User: The target is small ribosomal subunit protein uS10 from Candidatus Bipolaricaulota: MAREKIRIKVQSYDHELVDAAVRKIVDTAMASRAKVSGPIPLPTERRLYAVLRSPHVDKRSMEHFERKVHRRLIDIKEPTAATINALMEVELPTGIDIEIKL

The starting nanobody is: QVQLVESGGRLVQTGGSLRLSCAASGDTDSVDIYGWFRQAPGKEREFVAAIFVEGGRTYYADSVAGRFTISRDNAKNTVALQMNSLKPEDTAIYYCAARILSRGGESERYWGQGTQVTVSS

Folding the sequences together gives this model.
């Protein structure tokens, strides 16, 4: 028996936005009577940037910047037509990125 | 911005078939889900079918499952709804919809102007 699921990864630099979006998606999916696994926190991604302060390469002129990307994983299991309709209509906060894998 | 234009709606007899088409243009690379909705006079708009751009998986309302098929032609940037075994209760204005979730911004939904399907007894 094949089991269908929708895997959703939610990420943002703002962990409060991630948590709010995850809550909304989970609540929406459960209201449609789909089964939800998660939210599972994924490892925080650290993005480092090296920027030269001058046109000449010099150790003292290089600066490093760090940004943290907060990530959560949600599986919506056995989604129904109501689940898809709800995903078509759900309102999510600004400033998050969502990846959907089937 | 995504623009959606439906076509193909017309009068058909009960038991007949009809294919609707939706041409998408604009920022279509960001669309996650395409769908068809319909609205009969005096009723709320209802979900008909959806197709995920990633992977092409489809979902259908119970009232149309087994009779309608949603498909997407990526090369022509079109979404189609093949409707078979039509019933009078399928009479409605059919709307194409596009949903963008992946841009991390405002939850964006775009609608076409609709195409009328009328199924006679």
């Amino acid at each position: 028996m094949a089991r269908e699921k929708i895997r959703i990864k939610v990420q943002s630099y703002d962990h409060e936005l991630v948590d709010a979006a995850v809550r909304k998606i989970v609540d929406t999916a459960m209201a449609s009577r789909a089964k939800v696994s998660g939210p599972i926190p994924l490892p925080t991604e650290r993005r480092l940037y090296a920027v030269l302060r001058s046109p000449h390469v010099d150790k003292r002129s290089m600066e490093h910047f760090e940004r943290k990307v907060h990530r959560r994983l949600i599986d919506i299991k056995e989604p129904t037509a109501a689940t898809i309709n709800a995903l078509m209509e759900v309102e999510l906060p600004t400033g998050i990125d969502i990846e959907i894998k089937l | 911005q995504v623009q959606l234009v439906e076509s193909g709606g017309r009068l058909v007899q009960t038991g007949g078939s009809l294919r609707l088409s939706c041409a998408a243009s604009g920022d279509t690379d960001s669309v996650d889900i395409y769908g068809w909705f319909r609205q009969a006079p005096g009723k709320e708009r209802e979900f008909v079918a959806a197709i995920f751009v990633e992977g092409g998986r489809t979902y259908y309302a119970d009232s149309v499952a087994g009779r309608f098929t949603i498909s997407r032609d990526n090369a022509k940037n079109t979404v189609a709804l093949q409707m078979n075994s039509l019933k009078p209760e399928d009479t409605a204005i059919y709307y194409c919809a596009a949903r963008i979730l992946s841009r991390g911004g405002e939850s964006e939904r775009y609608w076409g102007q609709g195409t009328q399907v009328t199924v006679s007894s």

Where do they meet?

Advisor: Numbering each chain sequentially, without an antibody scheme, the site covers the target's helix around Ile84 and Met88, the following loop, and strands carrying Ile6 and Ile100. The binder's framework and CDR1 meet the helix, CDR2 reaches both strands, and CDR3 follows the loop. All structures, and all verdicts on stronger, weaker or unchanged binding, are computed rather than measured.

User: What does R103Y+G104D do in CDR3?

Advisor: Predicted binding is about unchanged, so the start remains the working design. Binder Arg103 only grazes the target, and Gly104 makes a backbone hydrogen bond to target Ile96. Neither replacement holds a steady contact, though a new salt bridge from binder Arg57 to target Glu4 may compensate.

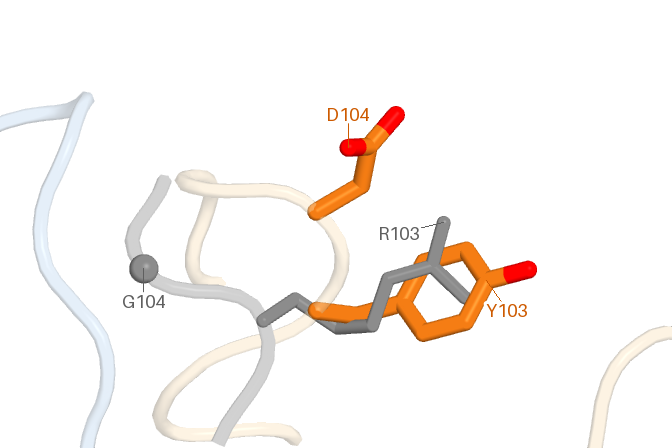
R103Y+G104D, with the old binder laid onto the new pose, old side chains gray and new ones orange; target residues, blue in close-ups, are too distant to draw. In every panel, a dashed line is a polar contact in that particular model; a bond that most other predictions lack is treated as absent in the text.

User: And F52Y+S102R?

Advisor: This mutant is predicted to diminish binding sharply, and no reliable pose emerges. Binder Phe52 in CDR2 sits among target Ile6, Ile84, Ile100 and Leu102, a greasy patch that may reject a hydroxyl. Alternatively, arginine may crowd the spot where binder Ser102 skims the target strand.

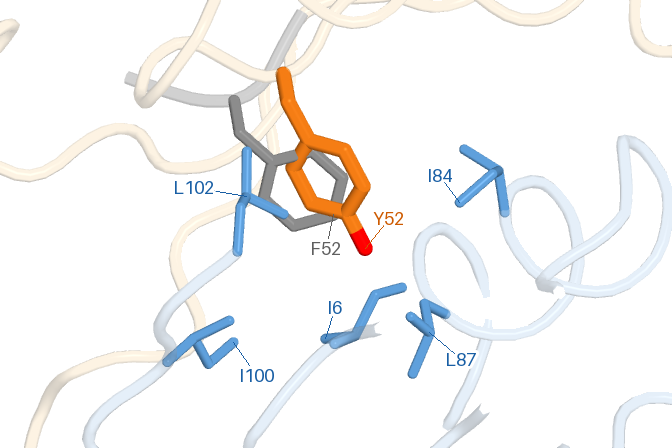
F52Y beside target Ile6, Ile84, Ile100 and Leu102.

User: What about R99K+S102A, both in CDR3?

Advisor: The pair is predicted to boost binding and becomes the working design. Binder Lys99 keeps arginine's hydrogen bonds to the backbone of target Met88 and Val90, dropping the one to Leu87. Binder Ala102 packs against target Ile96 and Ile98 and pairs backbones with Ile98, which binder Arg103 also bonds. Closer strand pairing may explain the gain, though neither mutation is tested alone.

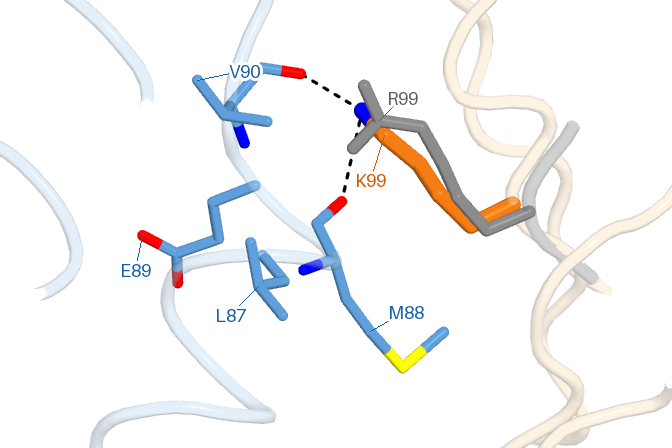
R99K beside target Leu87, Met88 and Val90.

User: How does K99H+G105D fare?

Advisor: It is predicted to diminish binding greatly. Binder His99 holds target Met88 but loses Val90, perhaps for lack of reach. Binder Asp105, like the glycine, only brushes the target loop. New polar contacts from binder Arg109 to target Glu89 and Glu91 do not rescue the mutant.

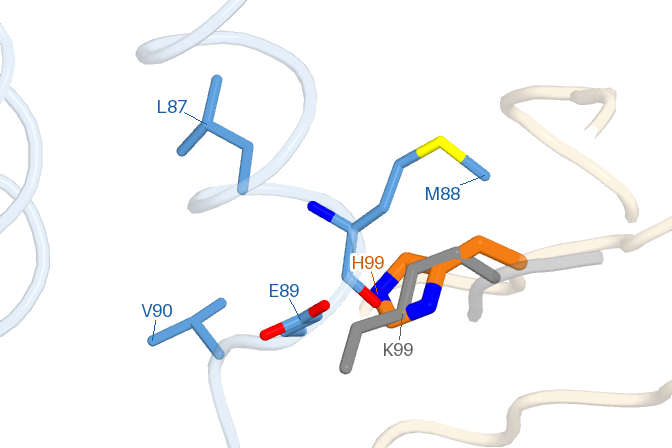
K99H beside target Met88 and Val90.

User: And L101M+R109L?

Advisor: A boost in binding is predicted, so both CDR3 mutations are carried forward. Binder Leu109 keeps arginine's packing on target Glu89 and adds Met88, plausibly a useful hydrophobic contact. Binder Met101 retains target Ile98 but loses Ile100 here, so its contacts show no obvious advantage.

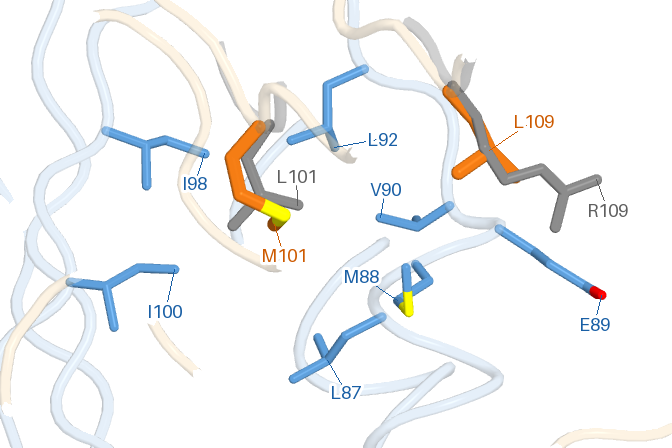
L101M+R109L near target Met88, Glu89, Ile98 and Ile100.

User: What happens with D32G+R57E?

Advisor: Predicted binding diminishes steeply. In CDR1, glycine gives up Asp32's packing on target Ile100. In CDR2, Glu57 trades arginine's hydrogen bond to the target Lys5 backbone for a salt bridge with target Arg3. Binder Ala102 and Arg103 also lose strand contacts, which may outweigh that bridge.

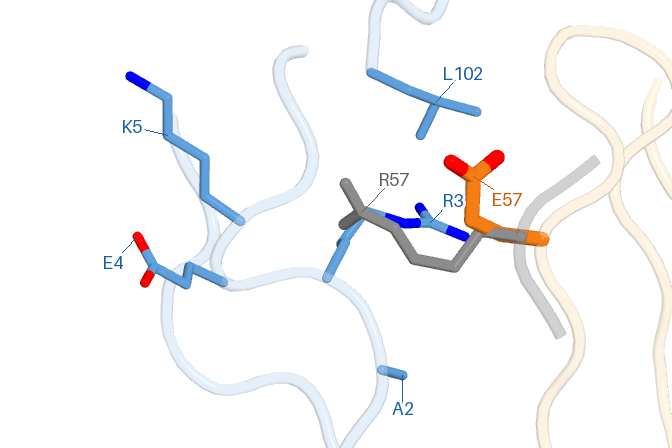
R57E near target Arg3, Lys5 and Leu102.

User: And F52L+R57S in CDR2?

Advisor: Binding is predicted to hold steady, and the working design stays. Binder Leu52 keeps only target Ile6, while Ser57 loses arginine's contacts with target Lys5 and Leu102. Binder Ile33 and Glu54 now touch target Ile100, possibly making up the difference.

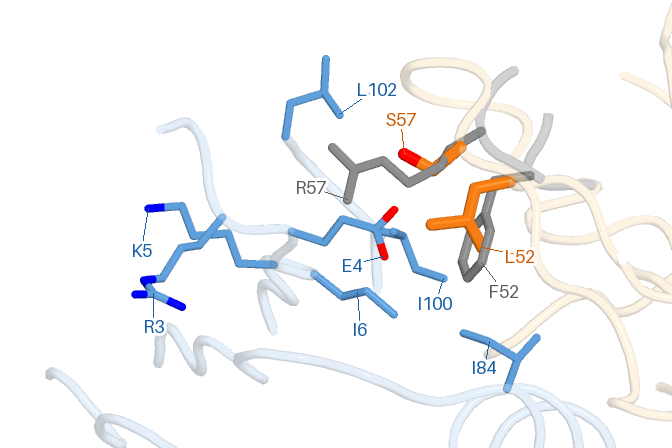
F52L+R57S near target Lys5, Ile6, Ile84 and Leu102.

User: What of A97Y+G105Y in CDR3?

Advisor: They are predicted to diminish binding markedly. Binder Tyr97 packs on target Met88, which alanine hardly reaches, while Tyr105 still only skims the loop. Binder Leu109 loses target Glu89, but other loop contacts appear, so the contacts leave the drop unexplained. The rings may be too bulky.

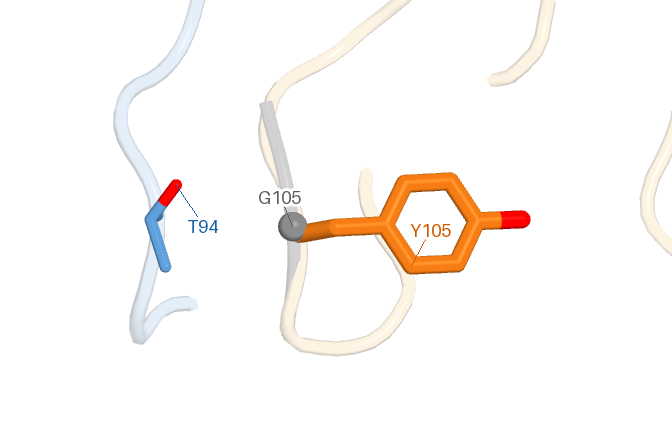
G105Y beside target Thr94.

User: How about F52L+S107N?

Advisor: Predicted binding barely moves, so neither is kept. Binder Leu52 again touches only target Ile6. In CDR3, Asn107 preserves serine's hydrogen bond to the target Leu92 backbone, loses the one to Val90 and adds packing on Glu91, apparently an even exchange.

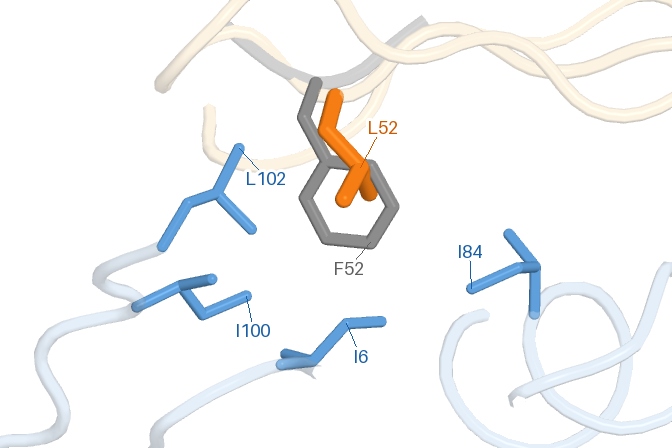
F52L near target Ile6, Ile84, Ile100 and Leu102.

User: And G35P+F52D?

Advisor: The mutant is predicted to diminish binding severely and has no dependable pose. Aspartate would put a charge into the hydrophobic patch that binder Phe52 covers. Proline may also distort the strand at the end of CDR1, where binder Gly35 lies near target Met88.

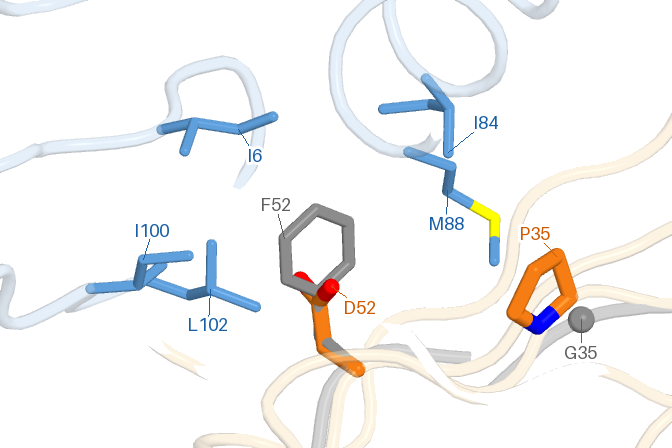
G35P+F52D laid onto the earlier pose, near target Ile6, Ile84 and Met88.

User: What does R57G+G104V do?

Advisor: It is predicted to diminish binding. Binder Gly57 loses the hydrogen bond to target Lys5, while Val104 keeps backbone bonds to target Gly95 and Ile96 but loses Asp97. Serine at 57 and aspartate at 104 are tolerated in other mutants, so the cause is uncertain.

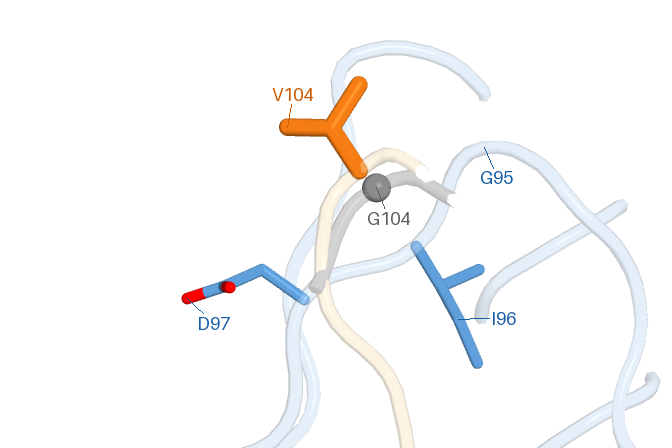
G104V beside target Gly95, Ile96 and Asp97.

User: And K99S+M101V?

Advisor: These are predicted to diminish binding substantially. Binder Ser99, like histidine, bonds to target Met88 but misses Val90. Binder Val101 adds target Ile100 to its Ile98 contact, yet neighbouring CDR3 residues lose target Leu92, Ile96 and Ile98 contacts. The shorter side chains may anchor the loop poorly.

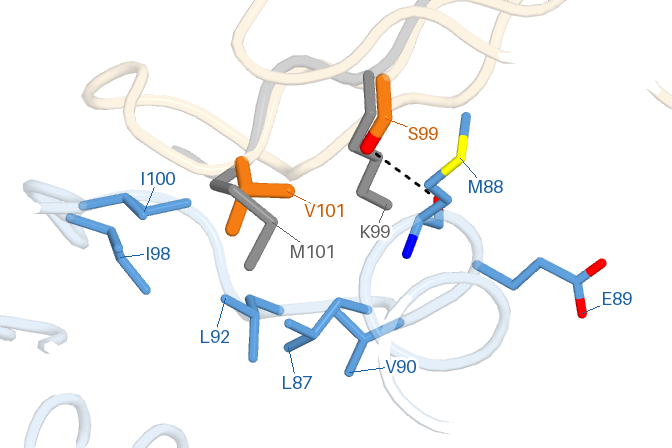
K99S+M101V near target Met88, Val90, Ile98 and Ile100.

User: What about A50L+K99I?

Advisor: Predicted binding is greatly diminished, with no trustworthy pose. Isoleucine's side chain cannot donate the hydrogen bonds that binder Lys99 gives the target backbone. In CDR2, leucine may also overfill the space between binder Ala50 and target Ile84 and Met88.

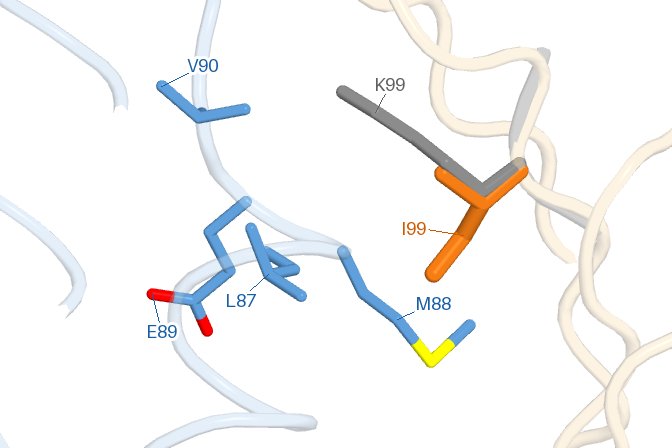
K99I laid onto the earlier pose, near target Met88 and Val90.

User: And F52L+E106I?

Advisor: This combination is predicted to boost binding and becomes the working design. Binder Leu52 keeps just target Ile6. In CDR3, Glu106 grazes target Leu92 and Thr94, and Ile106 makes no lasting contact. The gain may be indirect: binder Tyr59, Met101 and Ala102 pick up target Ala81, Leu87 and Asp97, respectively, though other contacts lapse. F52L's earlier pairings are neutral, so shedding the glutamate may matter, but nothing isolates it.

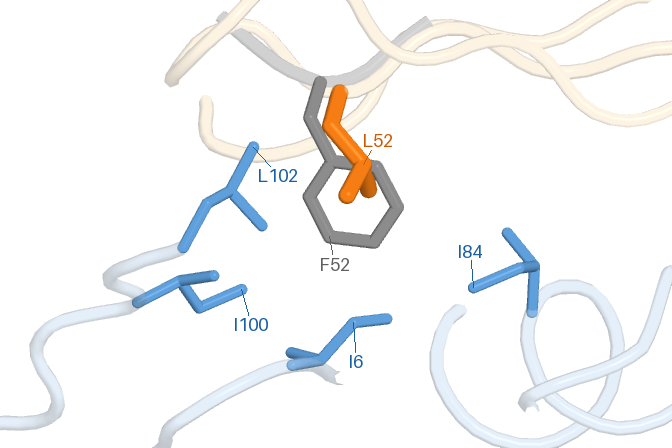
F52L near target Ile6, Ile84, Ile100 and Leu102.

User: How does M101I+R103W fare?

Advisor: It is predicted to diminish binding considerably. Binder Trp103 packs on and hydrogen-bonds to target Asp97, which arginine only brushes. Binder Ile101, however, loses methionine's contact with target Leu87, perhaps being too short, and binder Asp32, Leu52 and Ala102 each lose a contact.

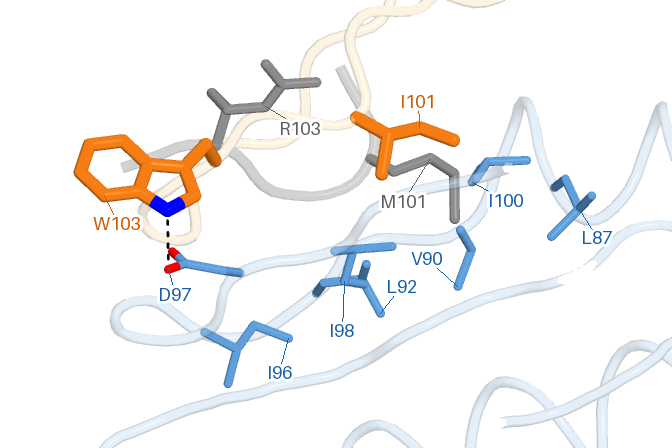
M101I+R103W near target Leu87, Asp97, Ile98 and Ile100.

User: And E54V+S107L?

Advisor: They are predicted to diminish binding. In CDR2, Val54 packs on target Leu102 instead of Lys101, whose charge plausibly suits glutamate. Binder Leu107 loses serine's light touch on target Val90 and Leu92, and binder Met101 slips off target Leu87.

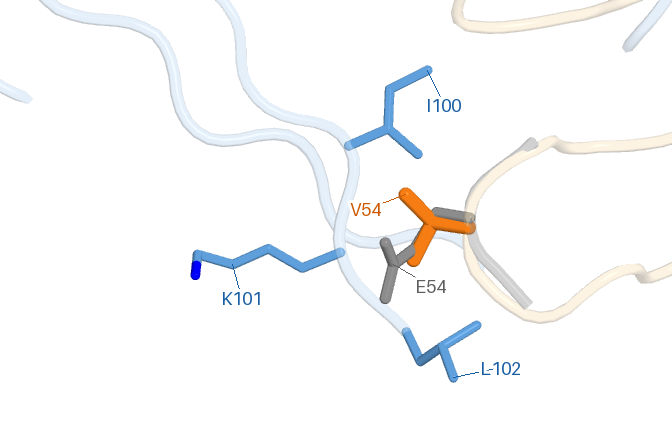
E54V near target Lys101 and Leu102.

User: What about S107V+L109I?

Advisor: A large drop in binding is predicted. Binder Val107 skims the loop as serine does, while Ile109 keeps target Met88 but loses Glu89. Contacts with target Leu87 and Asp97 also go. Branching close to the backbone may shift CDR3, though these losses seem small for such a drop.

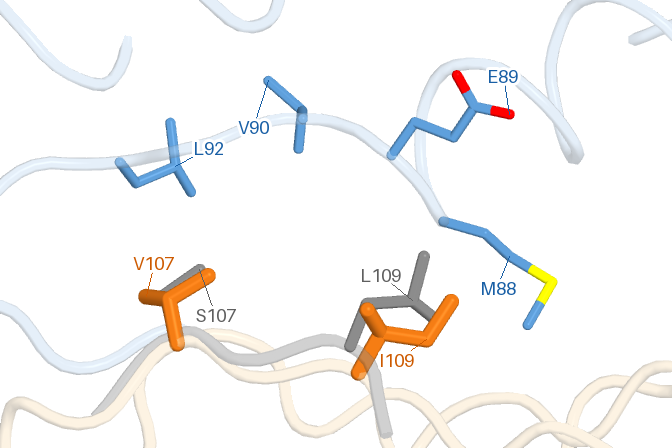
S107V+L109I near target Met88, Glu89, Val90 and Leu92.

User: And K99R+A102F?

Advisor: The mutant is predicted to diminish binding heavily. Binder Arg99 regains its hydrogen bond to the target Leu87 backbone, but Phe102 loses alanine's backbone pairing with target Ile98 and its packing on Ile96. The ring may prise the strands apart, although the returning arginine could contribute.

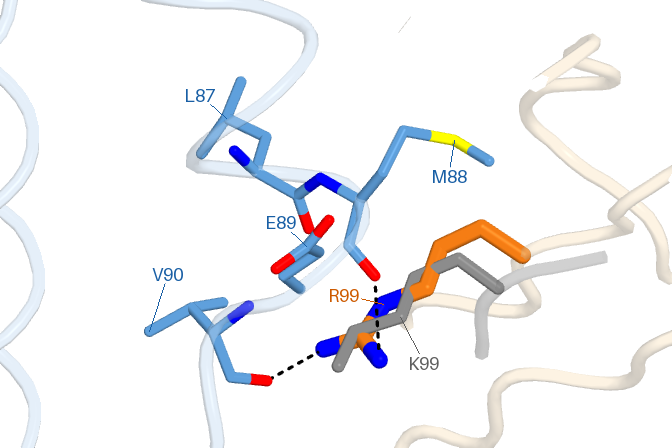
K99R beside target Leu87, Met88 and Val90.

User: Which design comes out best?

Advisor: The one carrying F52L+R99K+L101M+S102A+E106I+R109L, with a confidently modelled interface and predicted binding far above the start: QVQLVESGGRLVQTGGSLRLSCAASGDTDSVDIYGWFRQAPGKEREFVAAILVEGGRTYYADSVAGRFTISRDNAKNTVALQMNSLKPEDTAIYYCAAKIMARGGISELYWGQGTQVTVSS

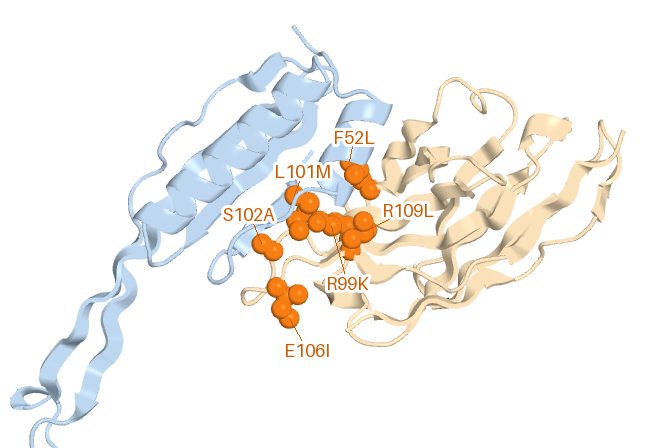
The final complex, target pale blue and binder pale orange, with mutated side chains as orange spheres.

User: So what does this target want from a binder?

Advisor: The predictions favor hydrophobic cover for the target's helix, supplied by binder Ile33, Phe37, Phe47, Tyr59 and Leu109 around target Ala81, Ile84 and Met88. Binder position 52 suits leucine or phenylalanine against target Ile6.

In CDR3, they favor a long hydrogen-bond donor at 99, with lysine reaching the backbone of target Met88 and Val90. Methionine at 101 spans target Leu87, Ile98 and Ile100, and a small alanine at 102 allows backbone pairing with target Ile98.

Because the mutations come in pairs, the warnings are inferences. The predictions disfavor polar groups at binder 52, short or nonpolar residues at 99, valine or isoleucine at 101, bulk at 102, replacing Gly105, and hydrophobic residues at 107. A new salt bridge or aromatic contact does not appear to repay loosening CDR3 from the target's strand.